The site on the FAD assembly factor SdhE posed a problem of mixed chemistry: its helices and loops set nonpolar side chains among acidic and basic ones, so a partner had to cover the former without stranding the latter away from water. The starting binder was a helical miniprotein of 88 residues. All structures and binding effects described here were computed, and none was measured at the bench.

Target sequence: MSGSMLSSAALDERRRRILFRAWRRGMREMDLVMGQFADANLPTMSESELDEFERLMEAPDPEVLAWIVGERPTPAVHDTPLFARIAAAPREARERANRDR

Starting binder: PSEADERYFALMEELAAELRRIADGEEAAGLDLSRVRSALMLVAYITGSPALPEIRKIGDDDPEALREASREVLERYERLKRAFEAAR

Predicted complex (target, then binder):
């Protein structure tokens, strides 16, 4: 049953590999962005979104950061709803902390 | 606050440390200005700094502009950090 494959205790091998790579970018900025997104979202991402995430991890980290902060336009191949979620997530974490006041 | 929030701020603090090095007057020759610029960009983005459009124009060959921007963004970051600690 598909529900049992998504238990909180386990990720499948593909998702575990993606999570490991997401936290080991070589650039702390991108560890924060990609690793935190992966922690929160990998269990519920579709196969198409996993493909997209892996392709994004192939791009040079300084370029991806430039796209996120708006320094350079995002290439069309990466200009997707998933990318928009990835870019928004660090600000959403900040807003969540502020609301707890 | 959650473990995720604590990890988030730990990573933010590592980025802020790059900004503090230049903001505290360390000589540009001893700094990796490309690294400072990258950290500055993300911290400004996350904190919603109104200076981000100007910061995007700063080259990694302009240490005085990076220093000035880093001081401004650090003040904003420190306010966010104190708010997080107060909510704990």
């Amino acid at each position: 049953m598909s529900g049992s494959m998504l238990s909180s205790a386990a990720l499948d091998e593909r998702r575990r590999r993606i999570l490991f790579r997401a936290w080991r970018r070589g650039m702390r900025e991108m560890d924060l962005v990609m690793g935190q997104f992966a922690d929160a979202n990998l269990p519920t991402m579709s196969e198409s979104e996993l493909d997209e995430f892996e392709r994004l991890m192939e791009a040079p980290d300084p370029e991806v950061l430039a796209w996120i902060v708006g320094e350079r336009p995002t290439p069309a191949v990466h200009d997707t709803p998933l990318f928009a979620r990835i870019a928004a997530a660090p600000r959403e974490a900040r807003e969540r902390a502020n609301r707890d006041r | 606050p959650s473990e995720a929030d604590e990890r988030y701020f730990a990573l933010m603090e590592e980025l802020a440390a790059e900004l503090r090095r230049i903001a505290d007057g360390e000589e540009a020759a001893g700094l990796d200005l490309s690294r400072v610029r990258s950290a500055l960009m993300l911290v400004a983005y996350i904190t919603g700094s109104p200076a981000l459009p100007e910061i995007r124009k700063i080259g990694d060959d302009d240490p005085e502009a990076l220093r000035e921007a880093s001081r401004e963004v650090l003040e904003r970051y420190e306010r966010l950090k104190r708010a997080f600690e107060a909510a704990r």

Each candidate was made by mutating the current lead, initially the starting binder, and only predicted improvements were carried forward.

## Candidate 1

Mutation p.Leu15Arg replaced a first-helix leucine that rested against target Glu29. Relative to the current lead, it weakened the predicted interaction. The arginine formed a salt bridge with Glu29, but binder Arg7 lost its hold on target Trp23 and Asp39, among other shifts that perhaps outweighed the new pairing.

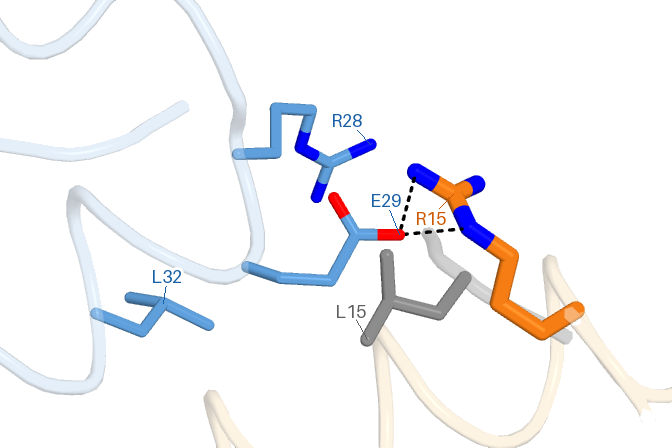
Mutation p.Leu15Arg, with the old side chain gray, the new one orange, and target Arg28, Glu29 and Leu32 blue. These views use one predicted model apiece and draw its polar contacts as dashes; the description keeps to bonds found in a majority of the models.

## Candidate 2

One turn earlier, p.Leu11Met changed a leucine touching target Trp23 and Leu32. The variant gained predicted affinity and became the current lead. Methionine kept both contacts and added target Asp31, probably because its unbranched, flexible chain reached farther.

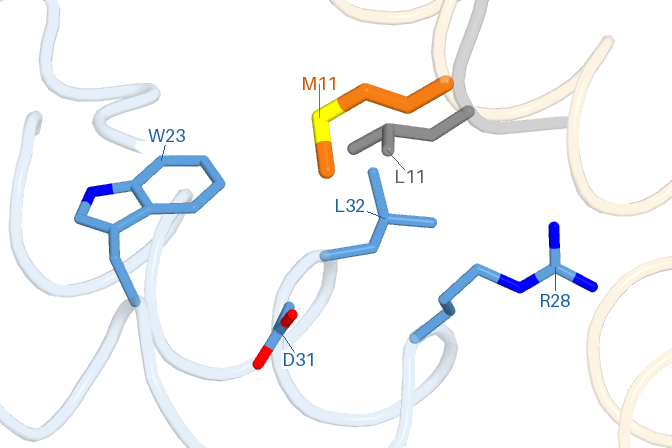
Mutation p.Leu11Met beside target Trp23, Asp31 and Leu32.

## Candidate 3

Mutation p.Phe9Trp enlarged a first-helix ring that only grazed target Ala93. It was predicted to be affinity-neutral and was not retained. Tryptophan found no lasting target contact, so its extra surface apparently went unused.

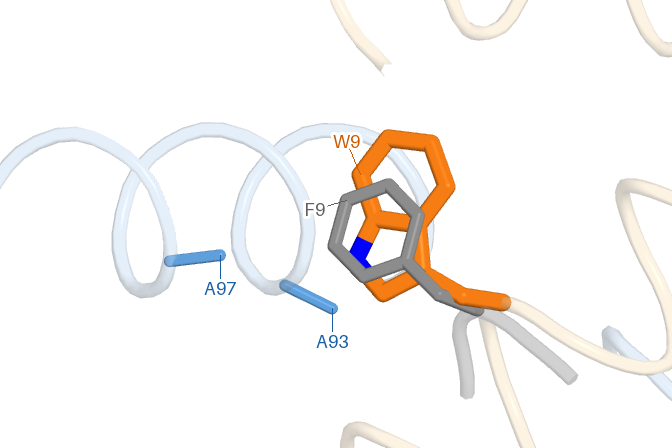
Mutation p.Phe9Trp with target Ala93 and Ala97.

## Candidate 4

In p.Tyr8Met + p.Leu52Ser + p.Leu80Gln, the first-helix tyrosine had touched target Leu32, Gln36, Pro90 and Ala93. The leucines, in the third and fourth helices, had respectively brushed target Val69 and leaned on Arg94. Compared with the current lead, the modelled interaction was weaker. Glutamine preserved the Arg94 contact, and methionine also reached Arg94 but lost Leu32 and Gln36. Removing the ring may have mattered, although no mutation was isolated.

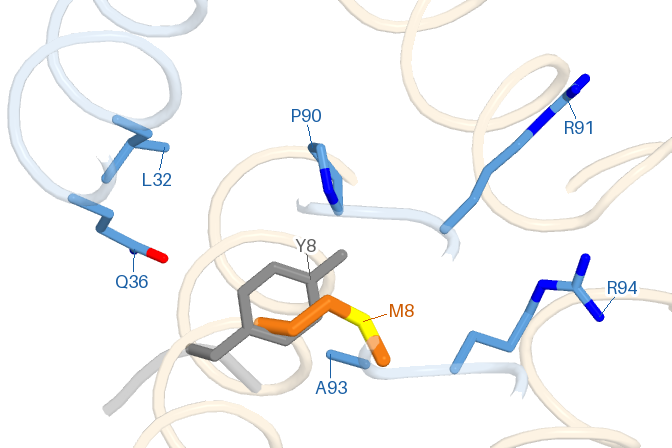
Mutation p.Tyr8Met among target Leu32, Gln36, Pro90, Ala93 and Arg94.

## Candidate 5

Mutation p.Leu42Val shortened a second-helix side chain nestled among target Glu29, Val33 and Leu65. The variant lost much of its predicted affinity, and no reliable binding arrangement emerged. Valine was plausibly too short, or branched too near the backbone, to fill this space.

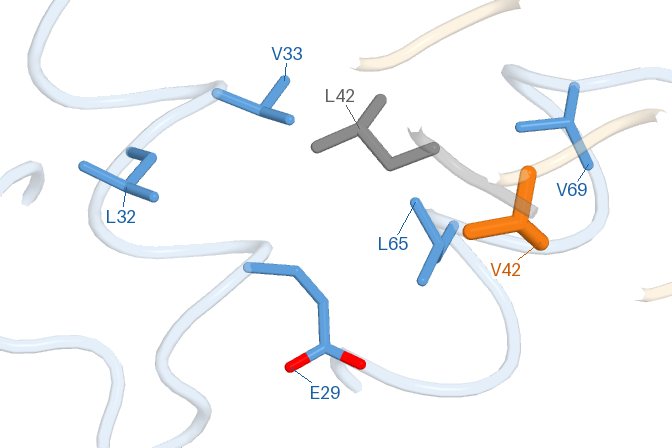
Mutation p.Leu42Val with target Glu29, Val33 and Leu65.

## Candidate 6

Mutation p.Arg37Tyr replaced a second-helix arginine salt-bridged to target Glu71. The prediction classed it as affinity-reducing. Tyrosine made no persistent contact, suggesting that a neutral ring could not substitute for the charge pair.

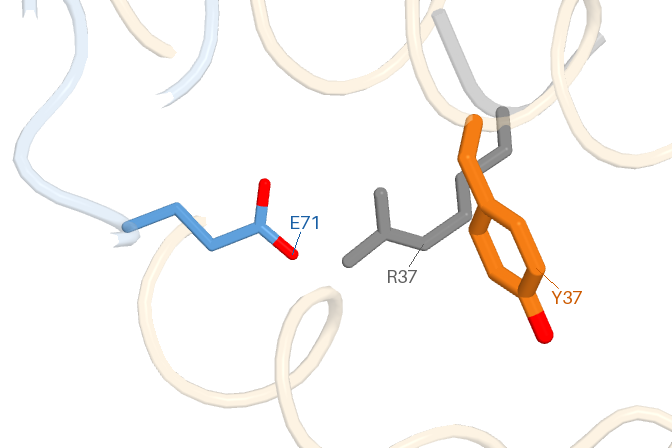
Mutation p.Arg37Tyr with target Glu71.

## Candidate 7

The set p.Phe9Ile + p.Leu15Gln + p.Leu42Ile altered the ring near target Ala93, the leucine against target Arg28 and Glu29, and the leucine among target Glu29, Val33 and Leu65. Against the current lead, the computed interaction was far weaker, with no dependable placement. Isoleucine shares valine's early branching, so shape at binder position 42 was a suspect, though the other mutations could have contributed.

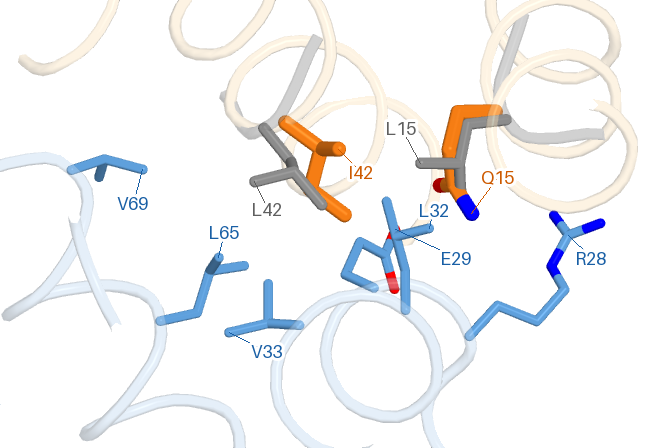
Mutations p.Leu42Ile + p.Leu15Gln laid onto the earlier pose, with target Arg28, Glu29, Val33 and Leu65.

## Candidate 8

In the first helix, p.Asp5Leu + p.Arg7Lys + p.Glu18Phe replaced acids paired with target Arg96 and Arg28, and an arginine then skimming target Met5 and Trp23. The variant lost predicted affinity. Leucine met target Ala97, lysine hovered near target Gln36 and Asp39, and phenylalanine found no steady partner. The missing salt bridges were a likely cost, as were contacts lost by binder Tyr8.

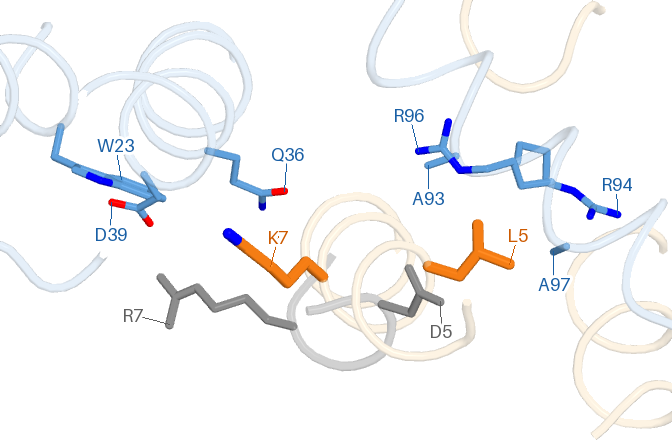
Mutations p.Arg7Lys + p.Asp5Leu with target Trp23, Asp39, Arg96 and Ala97.

## Candidate 9

Mutation p.Tyr8Phe removed the hydroxyl from a tyrosine that touched target Leu32, Gln36, Pro90 and Ala93 and hydrogen-bonded to the Pro90 backbone. It was computed to be affinity-enhancing and entered the current lead. The ring kept Leu32, Pro90 and Ala93, while Gln36 now bonded to the backbone of binder Ala4. This largely nonpolar niche may not have repaid the cost of stripping water from a hydroxyl.

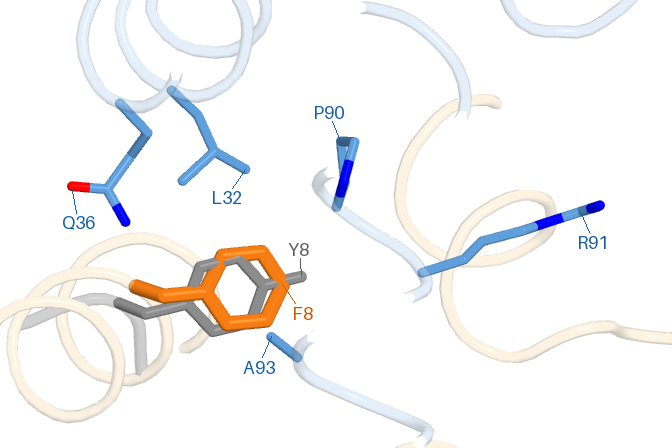
Mutation p.Tyr8Phe among target Leu32, Gln36, Pro90 and Ala93.

## Candidate 10

The set p.Arg35Asp + p.Arg37Asn + p.Tyr45Lys altered the second helix. The first arginine had stood near target Arg28, and the second had paired with target Glu71. The tyrosine had covered target Ile68, Val69 and Arg91 and bonded to the target's Ala87 backbone. Relative to the current lead, predicted binding was far weaker, and the complex could not be modelled with confidence. Losing both ring and salt bridge probably overwhelmed any relief of repulsion, but the effects were inseparable.

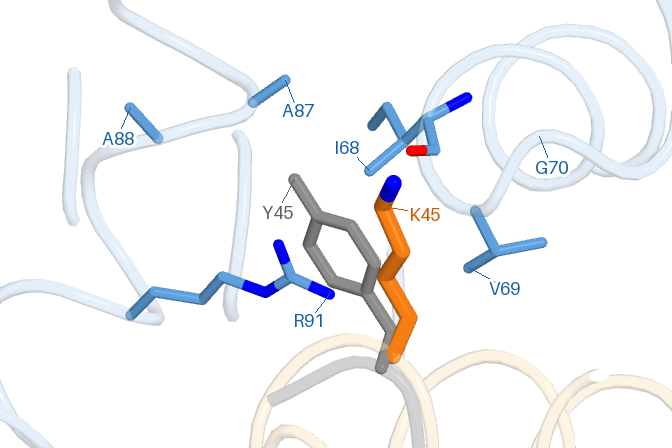
Mutation p.Tyr45Lys laid onto the earlier pose, with target Ile68, Val69, Ala87 and Arg91.

## Candidate 11

In p.Ala4Gln + p.Phe9Trp + p.Ala87Ser, binder Ala4 had bonded through its backbone to target Gln36, the phenylalanine now touched target Ala97, and the fourth-helix alanine met target Asp100. The variant gained modelled affinity and became the current lead. Glutamine hydrogen-bonded to both backbone and side chain of Gln36, tryptophan lay against target Arg94 and Ala97, and serine merely brushed Ala97. Tryptophan alone had been neutral in an earlier background, so the benefit could not be assigned to one mutation.

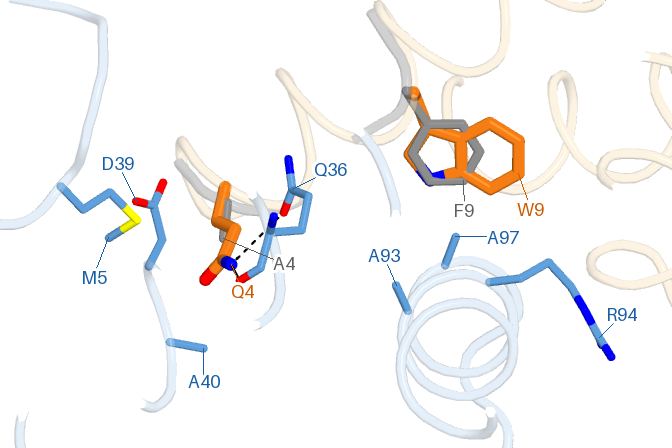
Mutations p.Ala4Gln + p.Phe9Trp with target Gln36, Arg94 and Ala97.

## Candidate 12

Mutation p.Phe8Tyr returned the hydroxyl to the ring between target Leu32, Pro90 and Ala93. The prediction marked it as strongly affinity-reducing. Tyrosine regained the Pro90 backbone bond but left Leu32, and binder Gln4 lost its bonds to target Gln36. Satisfying the hydroxyl seemingly displaced the ring and its neighbours.

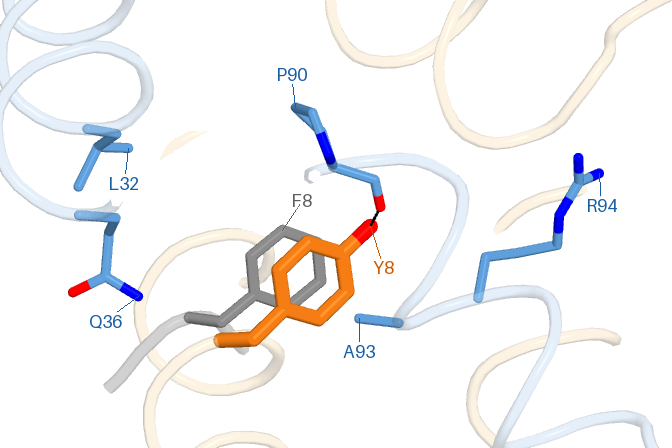
Mutation p.Phe8Tyr among target Leu32, Gln36, Pro90 and Ala93.

## Candidate 13

The set p.Arg7Trp + p.Glu18Gln + p.Ala83Leu replaced an arginine engaging target Trp23 and Asp39, a glutamate paired with target Arg28, and a fourth-helix alanine grazing target Ala97 and Asn98. The predicted interaction was much weaker than the current lead's. Tryptophan touched target Ser2, Trp23 and Gln36, while the other new residues made little or no contact. Both salt bridges vanished, as did the bonds from binder Gln4 to Gln36, which together may explain the decline.

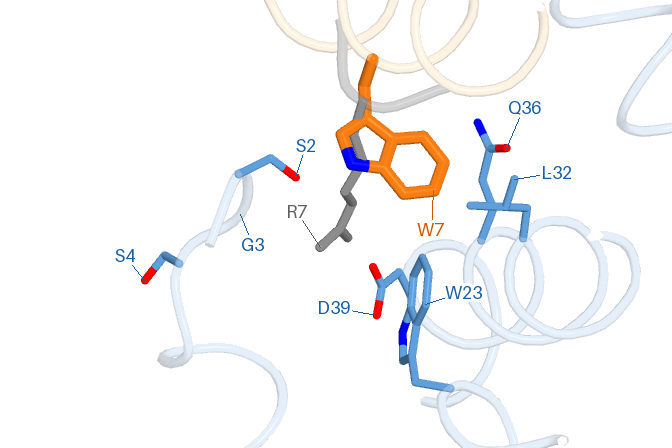
Mutation p.Arg7Trp with target Ser2, Trp23, Gln36 and Asp39.

## Candidate 14

Mutation p.Arg37Pro again replaced the salt-bridge partner of target Glu71. The variant lost computed affinity. Proline held no steady contact and might have strained the helix, but tyrosine's similar result pointed to the missing charge as the shared cause.

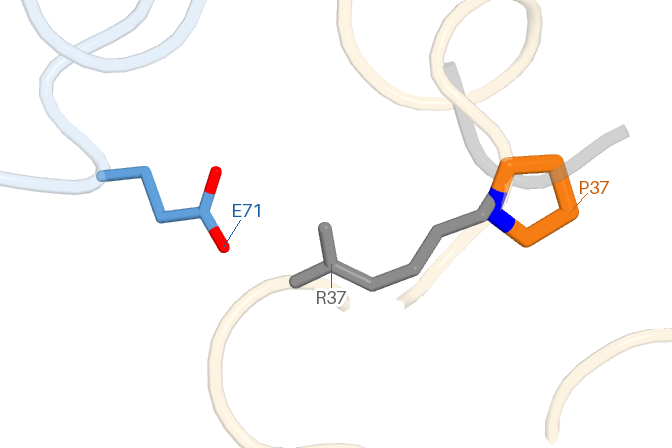
Mutation p.Arg37Pro with target Glu71.

## Candidate 15

Mutation p.Ile46Glu changed a second-helix residue that lay against target Pro90 and Arg94 and bonded to the latter through its backbone. It was predicted to be strongly affinity-reducing, leaving no trustworthy geometry. Despite the nearby arginine, this spot probably required a nonpolar surface and penalized a buried carboxylate.

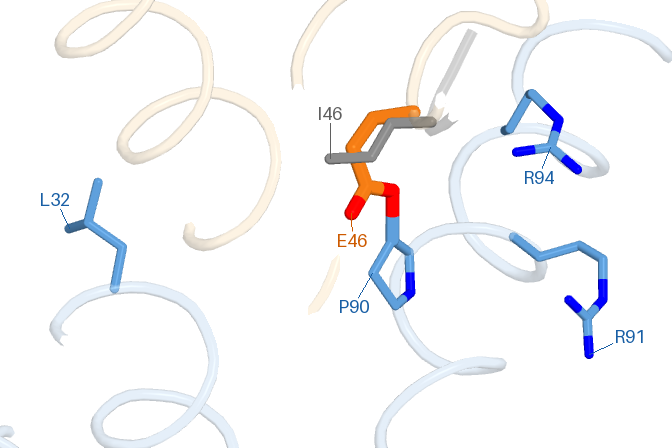
Mutation p.Ile46Glu with target Leu32, Pro90 and Arg94.

## Candidate 16

In p.Glu14Arg + p.Leu52Phe + p.Arg56His, the glutamate had made a backbone hydrogen bond with target Arg28, and the leucine had skimmed target Val69 and Arg91. The third-helix arginine had bonded to the Val69 backbone and lain along target Gly70 and Glu71. Relative to the current lead, modelled binding was far weaker, without a credible docked structure. Repulsion from Arg28, crowding by phenylalanine and histidine's shorter reach were all possible causes.

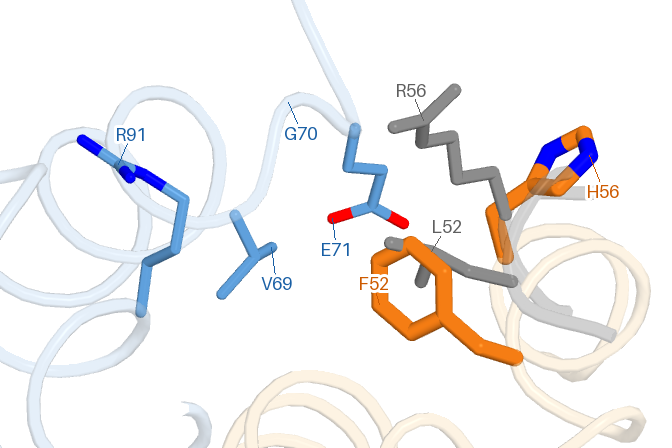
Mutations p.Arg56His + p.Leu52Phe with target Val69, Gly70, Glu71 and Arg91.

## Candidate 17

The set p.Met11Gln + p.Glu18Leu + p.Ala39Tyr changed the methionine on target Trp23, Asp31 and Leu32, the glutamate paired with target Arg28, and a second-helix alanine whose backbone bonded to target Glu29. The variant lost a great deal of predicted affinity. Glutamine retained Leu32 and bonded to target Gln36, leucine had no stable partner, and tyrosine leaned on Glu29 without the backbone bond. Reduced packing and lost polar pairings may each have contributed.

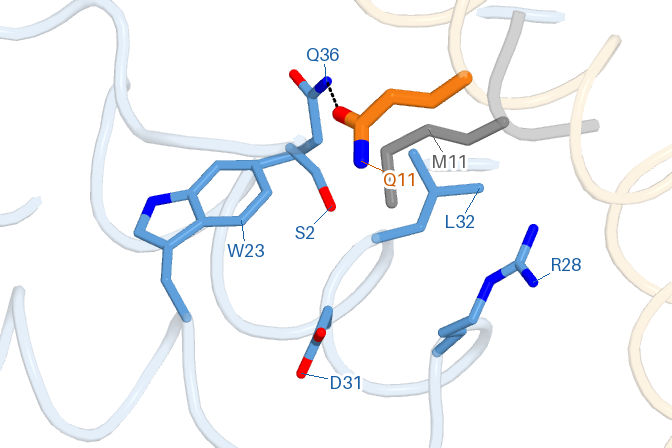
Mutation p.Met11Gln with target Trp23, Asp31, Leu32 and Gln36.

## What the predictions favored

Candidate 11 was the best design, with predicted binding far better than at the start. It carried p.Ala4Gln + p.Tyr8Phe + p.Phe9Trp + p.Leu11Met + p.Ala87Ser.

Final binder: PSEQDERFWAMMEELAAELRRIADGEEAAGLDLSRVRSALMLVAYITGSPALPEIRKIGDDDPEALREASREVLERYERLKRAFEASR

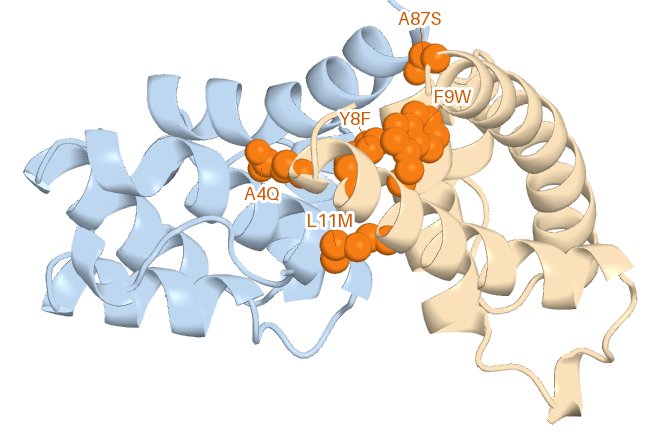
The final complex, with the target pale blue, the binder pale orange, and side chains differing from the start as orange spheres.

The predictions favored a closely fitted nonpolar centre on the binder: Phe8 between target Leu32 and Pro90, flexible Met11 against target Trp23, Leu42 against target Val33 and Leu65, and Ile46 beside target Pro90. At the edge, they favored a positive charge at binder position 37, facing target Glu71.

Evidence from combined mutations was less direct. It supported binder Tyr45 over target Ile68 and Val69, binder Gln4 bonding to target Gln36, and binder Arg56 along the target loop. It also supported salt bridges from binder Asp5, Arg7 and Glu18 to target Arg96, Asp39 and Arg28, respectively.

The predictions disfavored a ring hydroxyl at binder position 8, early branching at 42, an acid at 46 and arginine at 15. A new hydrogen bond or salt bridge appeared to be a poor trade when it unsettled the contacts around it.